The binder covers a mostly helical patch on the delta subunit of bacterial DNA polymerase III, where exposed hydrophobic side chains lie among charged ones. It is an 87-residue minibinder that meets this surface with its first two helices.

Target: MTKAPLVNLLETFESGYSIPPVVLSNEDVTIVINTLKKTHFIDLYAMRKEYIDGVFFFENETGTIKIEQTRAIIEQSSKKSSSGYDIFIIEGIDTLTLAAANSLLKLFEEVPSNILILLTSNSSRDSMIETLASRVVFISSNTYHIILDASIREKIDAYFDFGDTALLLSFLAKEKLEKTEYLTILIALKDRILSGDITKLTTIEKIESGIITLSSTNANPRWVVDEVVLGM

Starting binder: GEEERLLQALNNFLEAFDVALEEMREAGGDDPEQDRAAERKMRAYLRYFERLIDRVERGGFPELLELARARYREAREEYEAALAARR

Folding the sequences together gives this model.
């Protein structure tokens, strides 16, 4: 049984692995913090007004993150944690200036294993500066995963369980699928990676690029999926 | 065991490759973006084939390796011929 990406995120972090920055909904950030810190806050507003050891919120009063805020983030990342790990919540990541985003690149490329960086956005992922977007992981709890046909799921499972890329390719070559089914396959592939090794950023980026291509262009859906699968 | 799995993977891959190449042949050449996408796809197939051959070599299966290399040469020749016919 494939574990949910959020559960895998928590287990991976608790095992001491470095986690790339993760974009989450406010609800999921609240869940992560409540789980790790054993608290019961109803939302981020309530949580932000309280002191929680090892939890740091970074936002401007106006909701814009400027270079001064990024300097504080970087400075805090170099300090030793009193609780053994720290959780950074960076709110409004979509509002970063280019200069602020560039200052975070090194931290985002090499996040310390004792720091979990959680990002929230006030708008869609398409508004994030591209150089940062390539260094973060997006985890969504929404219901994009429609129930896959059992035979499609079996082929995806065979790839991950046995490394059988060629079986999935052969199946895709023979089947006539709808564009939405191809999109669902890409989402399922991403979710399977996020349920395992969440640090495979290059692979996740290729899948996300394929999702964007299918969603925003008239590219041949099967050829897009072929390229993703062949590159994995 | 491992040799049998690699042979199965080779056969499955060749099925997919043949379908993909036929699709490239049937693409009309009226849409430059579609043509470029088809060529990009076929190059990705050939790169994966090279990785599959590397796995066979690392596994130490000389008869399968010779077969895989022969099939790779054929696949590459067919691709080059299909590419040339589009021009």

Structures and outcomes here are all computed, with no affinity measurements behind them. Each round makes swaps in the parent, the best design so far. Swapped residues always belong to the binder, and residues numbered above 160 belong to the target.

## Round 1

Q: Is E23D+Y48K+R55F an improvement or a regression over the parent?

A: A large predicted regression, with no reliable placement on the target. The parent's E23, on helix 1, pairs with target R222 and hydrogen-bonds to W223. On helix 2, Y48 rests against T165 and L230, while R55 grazes G163. Shortening the acid or putting charge beside L230 could each be costly.

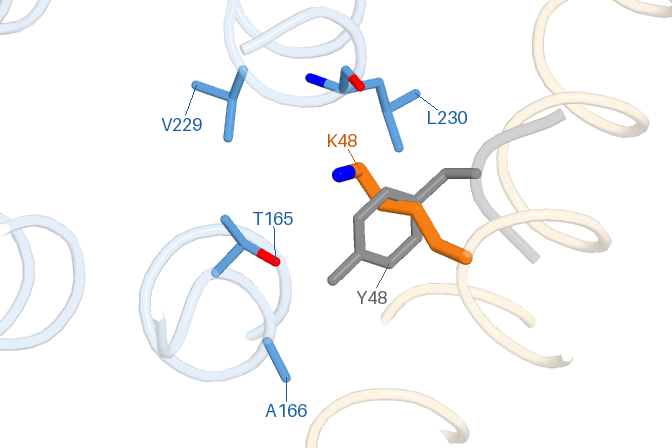
Y48K near target T165 and L230, with the old side chain gray, the new one orange and target residues blue. These views use one predicted model apiece and draw its polar contacts as dashes; the discussion ignores those that don't recur across predictions.

## Round 2

Q: Is Y48E favourable or unfavourable for binding?

A: Unfavourable, the prediction says. Glutamate hydrogen-bonds to target T165 but leaves L230. Binder K41 gains a salt bridge to D226, yet packing by R40, K41 and Y45 thins. New polar contacts apparently cannot replace the ring's hydrophobic cover.

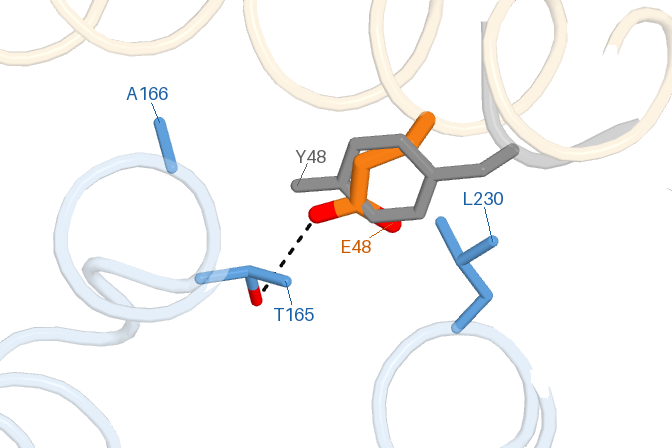
Y48E beside target T165, A166 and L230.

## Round 3

Q: Does N12L+E15S+Y45L hurt binding?

A: Yes, badly in the model, which finds no dependable pose. In the parent, N12 lies against target A166, L167 and S170, E15 bonds to S170 and K174, and Y45 reaches D226 and L230. Both helices change, so the cause stays open.

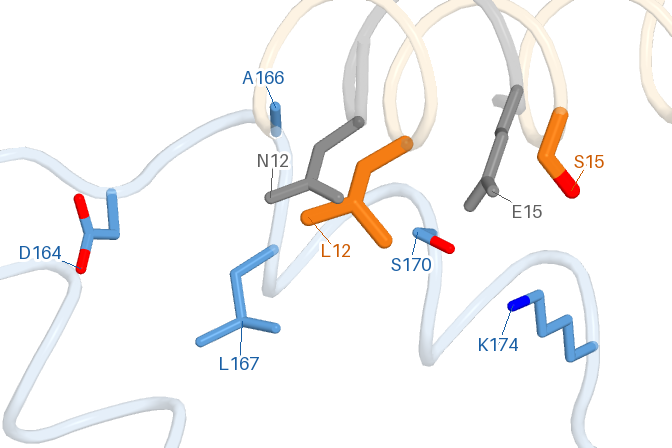
N12L and E15S near target A166, L167, S170 and K174.

## Round 4

Q: Does E23P+Q34M+R51Q improve on the parent or fall behind?

A: It is predicted to fall behind. Proline still touches target W223 but loses E23's hydrogen bond there and the R222 salt bridge, and may strain helix 1. M34 meets W223 as glutamine did, while Q51 drops the hydrogen bond to L230's backbone.

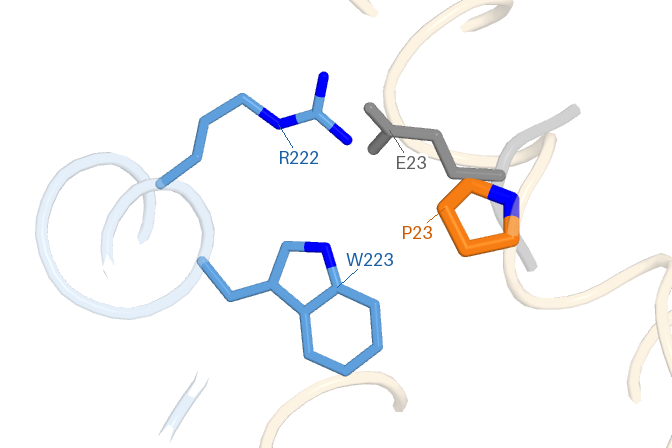
E23P beside target R222 and W223.

## Round 5

Q: Is E15D favourable or unfavourable?

A: Neither; the prediction looks neutral, and the parent stays. The shorter acid only brushes target S170 and K174, giving up a hydrogen bond and a salt bridge. Those bonds seem dispensable, at least while the negative charge remains.

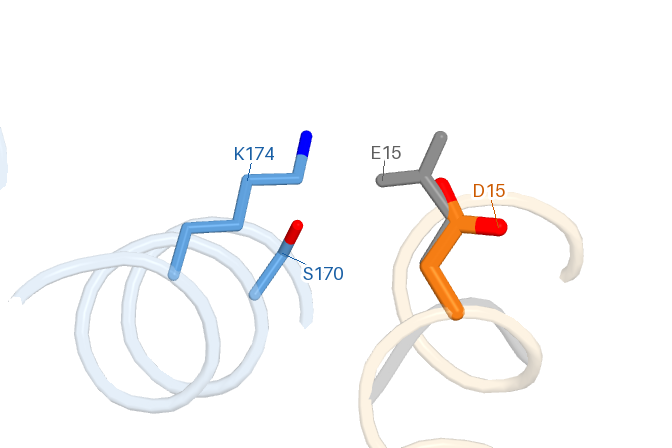
E15D beside target S170 and K174.

## Round 6

Q: Does A37G+Y45S hurt binding?

A: Yes, predicted binding weakens. Serine hardly reaches target L230 and loses tyrosine's hydrogen bond and packing with D226, which binder K41 now pairs with. Position 37 skims W223 either way. Lost ring packing is a likely cause, though glycine may also loosen helix 2.

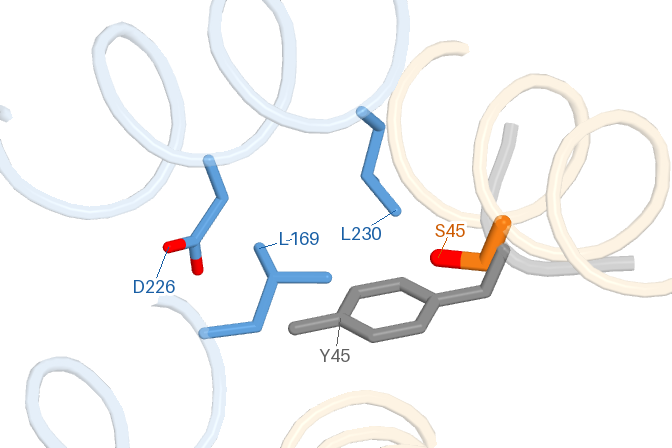
Y45S near target L169, D226 and L230.

## Round 7

Q: Is N12H+Y45F an improvement or a regression?

A: A predicted improvement, and it becomes the parent. H12 keeps asparagine's contacts with target A166, L167 and S170. F45 stays on L230 but lets go of D226, which pairs with binder K41. Binder R5 now meets F162 and Y48 hydrogen-bonds to T165, while R40 loses its packing on E227. Tyrosine's hydroxyl appears unnecessary at 45, but neither swap can claim the gain alone.

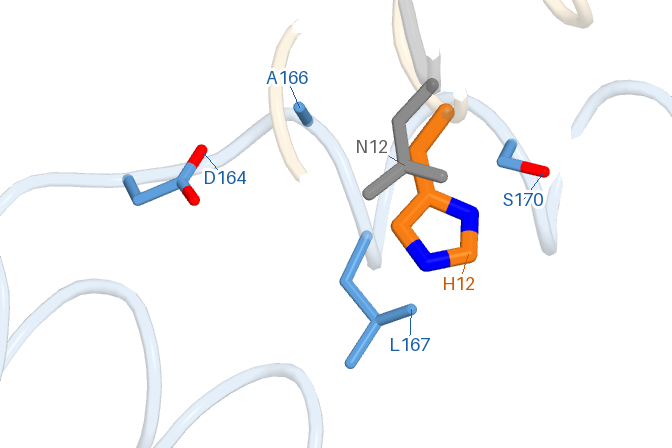
N12H beside target A166, L167 and S170.

## Round 8

Q: Is F13Y+E15K+A44V favourable or unfavourable?

A: Strongly unfavourable by prediction, with no trustworthy pose. The parent's F13 only grazes target A166, E15 pairs with K174, and A44 sits against L230. Lysine might repel K174, and branched valine might crowd L230.

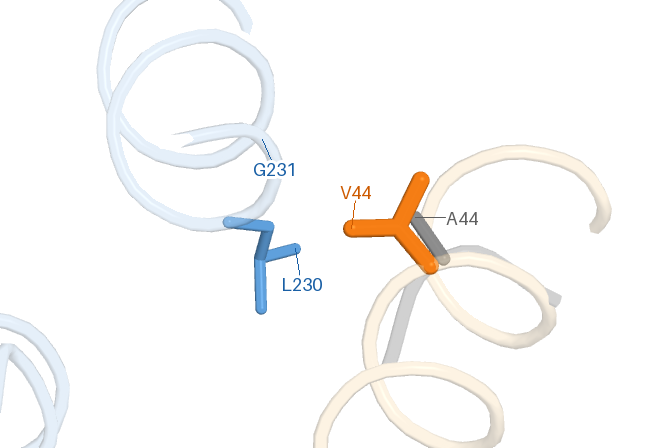
A44V overlaid on the parent's pose, near target L230 and G231.

## Round 9

Q: Does A38L+R40A+R55Q hurt binding?

A: Yes, it is expected to. Leucine contacts target W223 just as alanine did. Removing the arginines costs the E227 salt bridge and a hydrogen bond to G163's backbone, and binder R5, E15 and Y48 also lose contacts. The extra bulk at 38 apparently does not compensate.

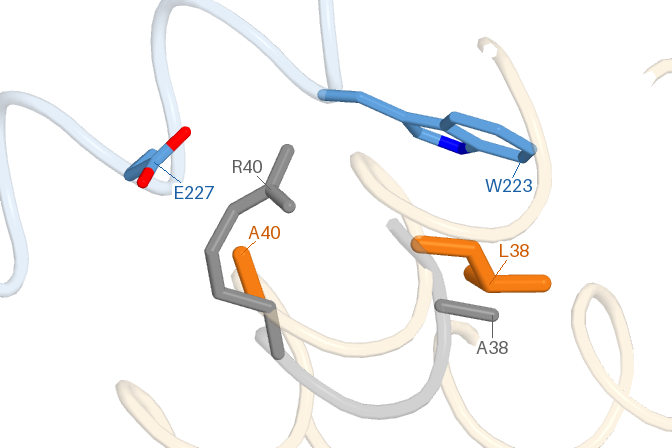
A38L and R40A beside target W223 and E227.

## Round 10

Q: Does R5W+A37M+R51F improve on the parent or fall behind?

A: It improves predicted binding and is carried forward. W5 lies on target D164, where arginine met F162. M37 extends alanine's W223 contact to A219, and binder E23, R40 and F45 gain packing on W223, E227 and L169, respectively. F51 makes no lasting contact, losing the bond to L230's backbone; Y48's hydrogen bonds and K41's salt bridge also go. Broader packing may outweigh these polar losses.

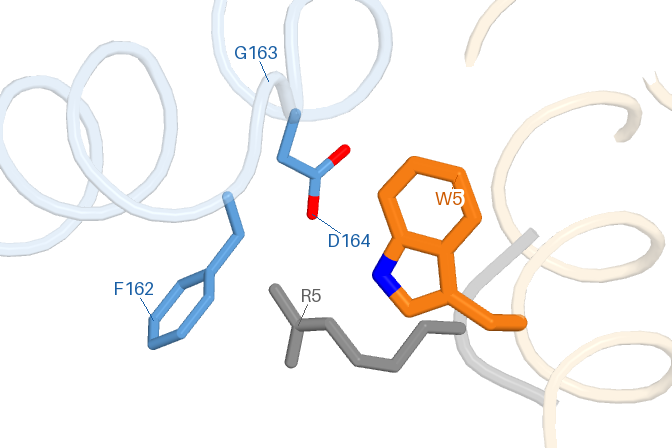
R5W near target F162, G163 and D164.

## Round 11

Q: Is F13M+K41F favourable or unfavourable?

A: Unfavourable in the model. F41 keeps lysine's packing on target W223 and D226 and removes a positive charge near R222, but binder F45 loses contact with D226. Position 13 remains marginal. The ring may crowd its neighbour, though the contacts offer no clear explanation.

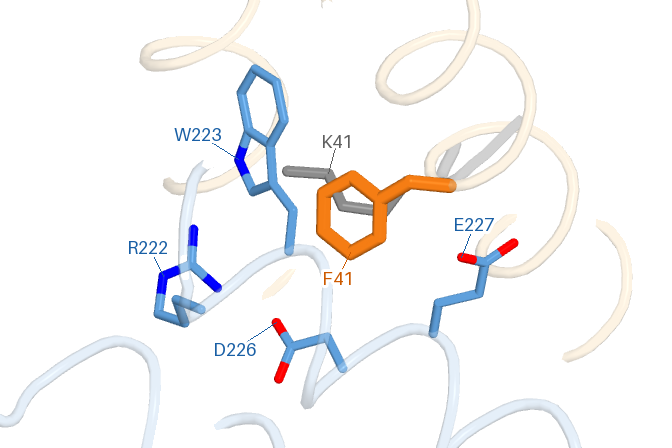
K41F among target R222, W223, D226 and E227.

## Round 12

Q: Does M37Y+R40N hurt binding?

A: Yes, computed binding drops. Tyrosine keeps target A219 and reaches T213 but leaves W223, while asparagine forfeits the E227 salt bridge. Binder Q34 gains a hydrogen bond to N218's backbone, seemingly too little to offset these losses.

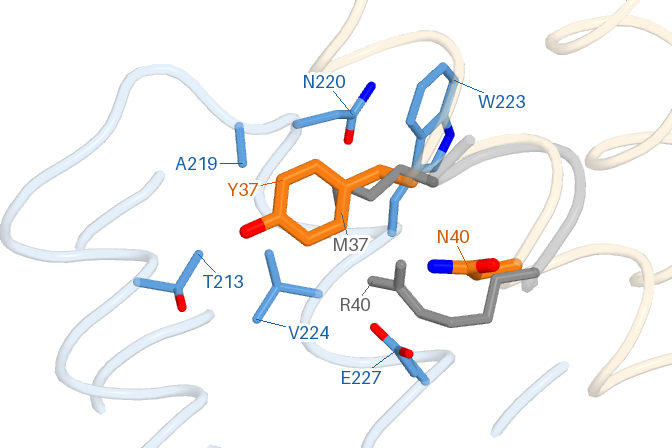
M37Y and R40N near target T213, A219, W223 and E227.

## Round 13

Q: Is M37I+F45I an improvement or a regression?

A: A steep predicted regression, leaving no credible pose. The parent's M37 covers target A219 and W223, and F45 spans L169, D226 and L230. Isoleucine is hydrophobic too, but shorter and branched near the backbone, so reach and shape probably matter at one or both sites.

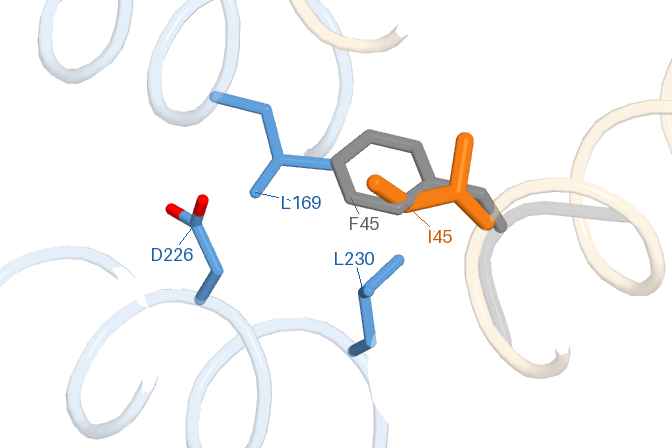
F45I near target L169, D226 and L230.

## Round 14

Q: Is K41V favourable or unfavourable?

A: Favourable by prediction, making it the new parent. Valine keeps the contact with target W223, gives up D226 and removes the like charge beside R222. Binder E23 gains a hydrogen bond to N220, while M37 leaves A219. Phenylalanine also removed that charge, alongside F13M, without a gain, so valine's compactness may matter too.

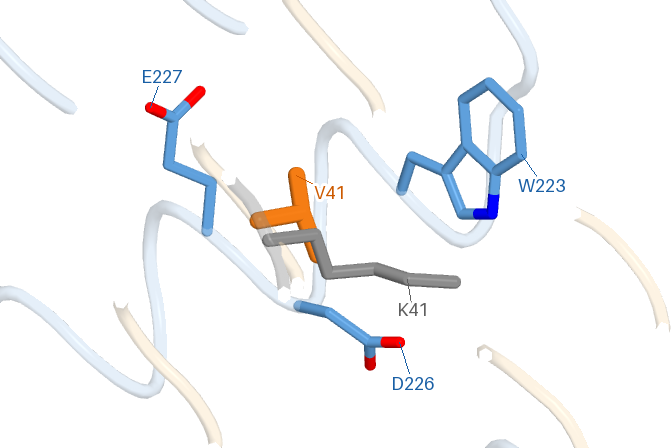
K41V beside target W223, D226 and E227.

## Round 15

Q: Does E15S+F45K+Y48M hurt binding?

A: Yes, severely in the prediction. K45 forms a salt bridge with target D226 but abandons L169 and L230. M48 trades L230 for A166, and S15 loses the bonds to S170 and K174. Binder W5 leaves D164, while Q34 bonds to N220's backbone. Stripping both rings from L230 is plausibly the main cost.

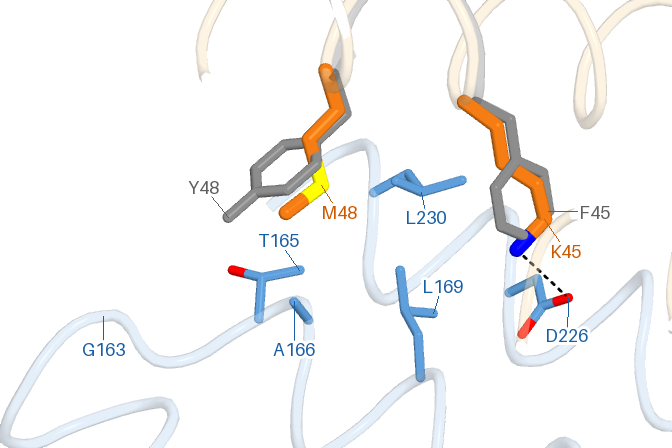
Y48M and F45K near target T165, L169, D226 and L230.

## Round 16

Q: Does A16N+V19Y+Q34L improve on the parent or fall behind?

A: Predicted binding falls far behind. N16 stays on target L169 and adds a hydrogen bond to R222, Y19 keeps R222 but loses A173, and L34 still meets A219. Binder E15 loses its bond to S170, and E23 its R222 salt bridge. The larger side chains may push helix 1 out of place.

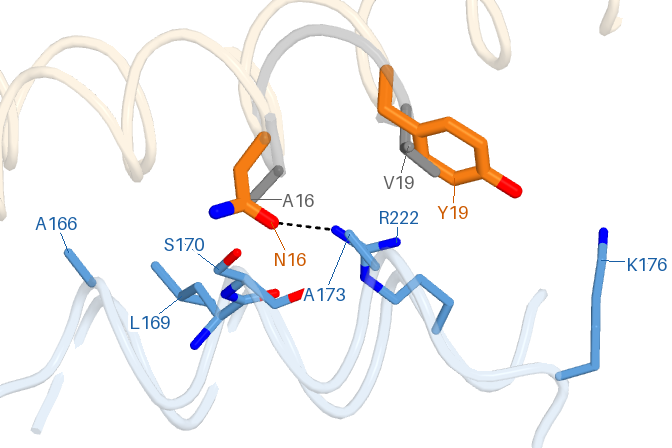
A16N and V19Y near target L169, A173 and R222.

## The resulting design

The best design comes from round 14 and carries R5W+N12H+A37M+K41V+Y45F+R51F. It is predicted to bind far better than the start, with a confidently modelled interface.

Final binder: GEEEWLLQALNHFLEAFDVALEEMREAGGDDPEQDRMAERVMRAFLRYFEFLIDRVERGGFPELLELARARYREAREEYEAALAARR

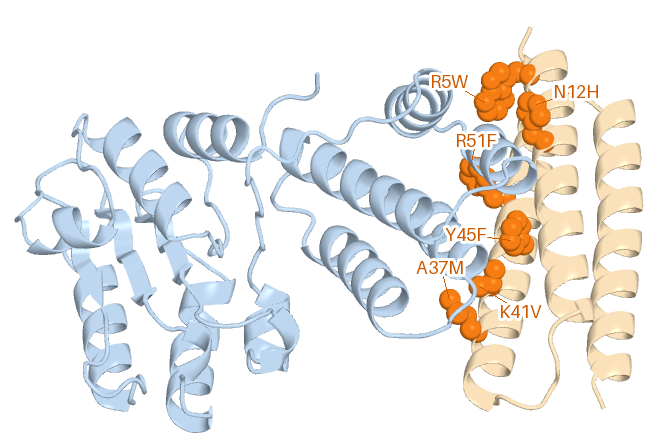
The final complex, target pale blue and binder pale orange, with side chains that differ from the start as orange spheres.

## What this target wants

The predictions favour hydrophobic cover on two areas. Target L169 and L230 take an aromatic ring at binder position 45, with Y48 and small A44 also on L230. Target W223 is surrounded by flexible M37, small A38 and compact, uncharged V41.

Around these, the predictions favour a glutamate at 23 for target R222, W223 and N220, an arginine at 40 for E227, and an acid of either length at 15 near K174. Helix 1 fits with small side chains at 16 and 19, and with H12 and W5 further along. Most of these preferences come from combined swaps and remain tentative; only Y48E, E15D and K41V stand alone.

The modelled results argue against non-aromatic residues at 45 and 48, bulk at 16, 19 or 41, and trading hydrophobic packing for a new hydrogen bond or salt bridge.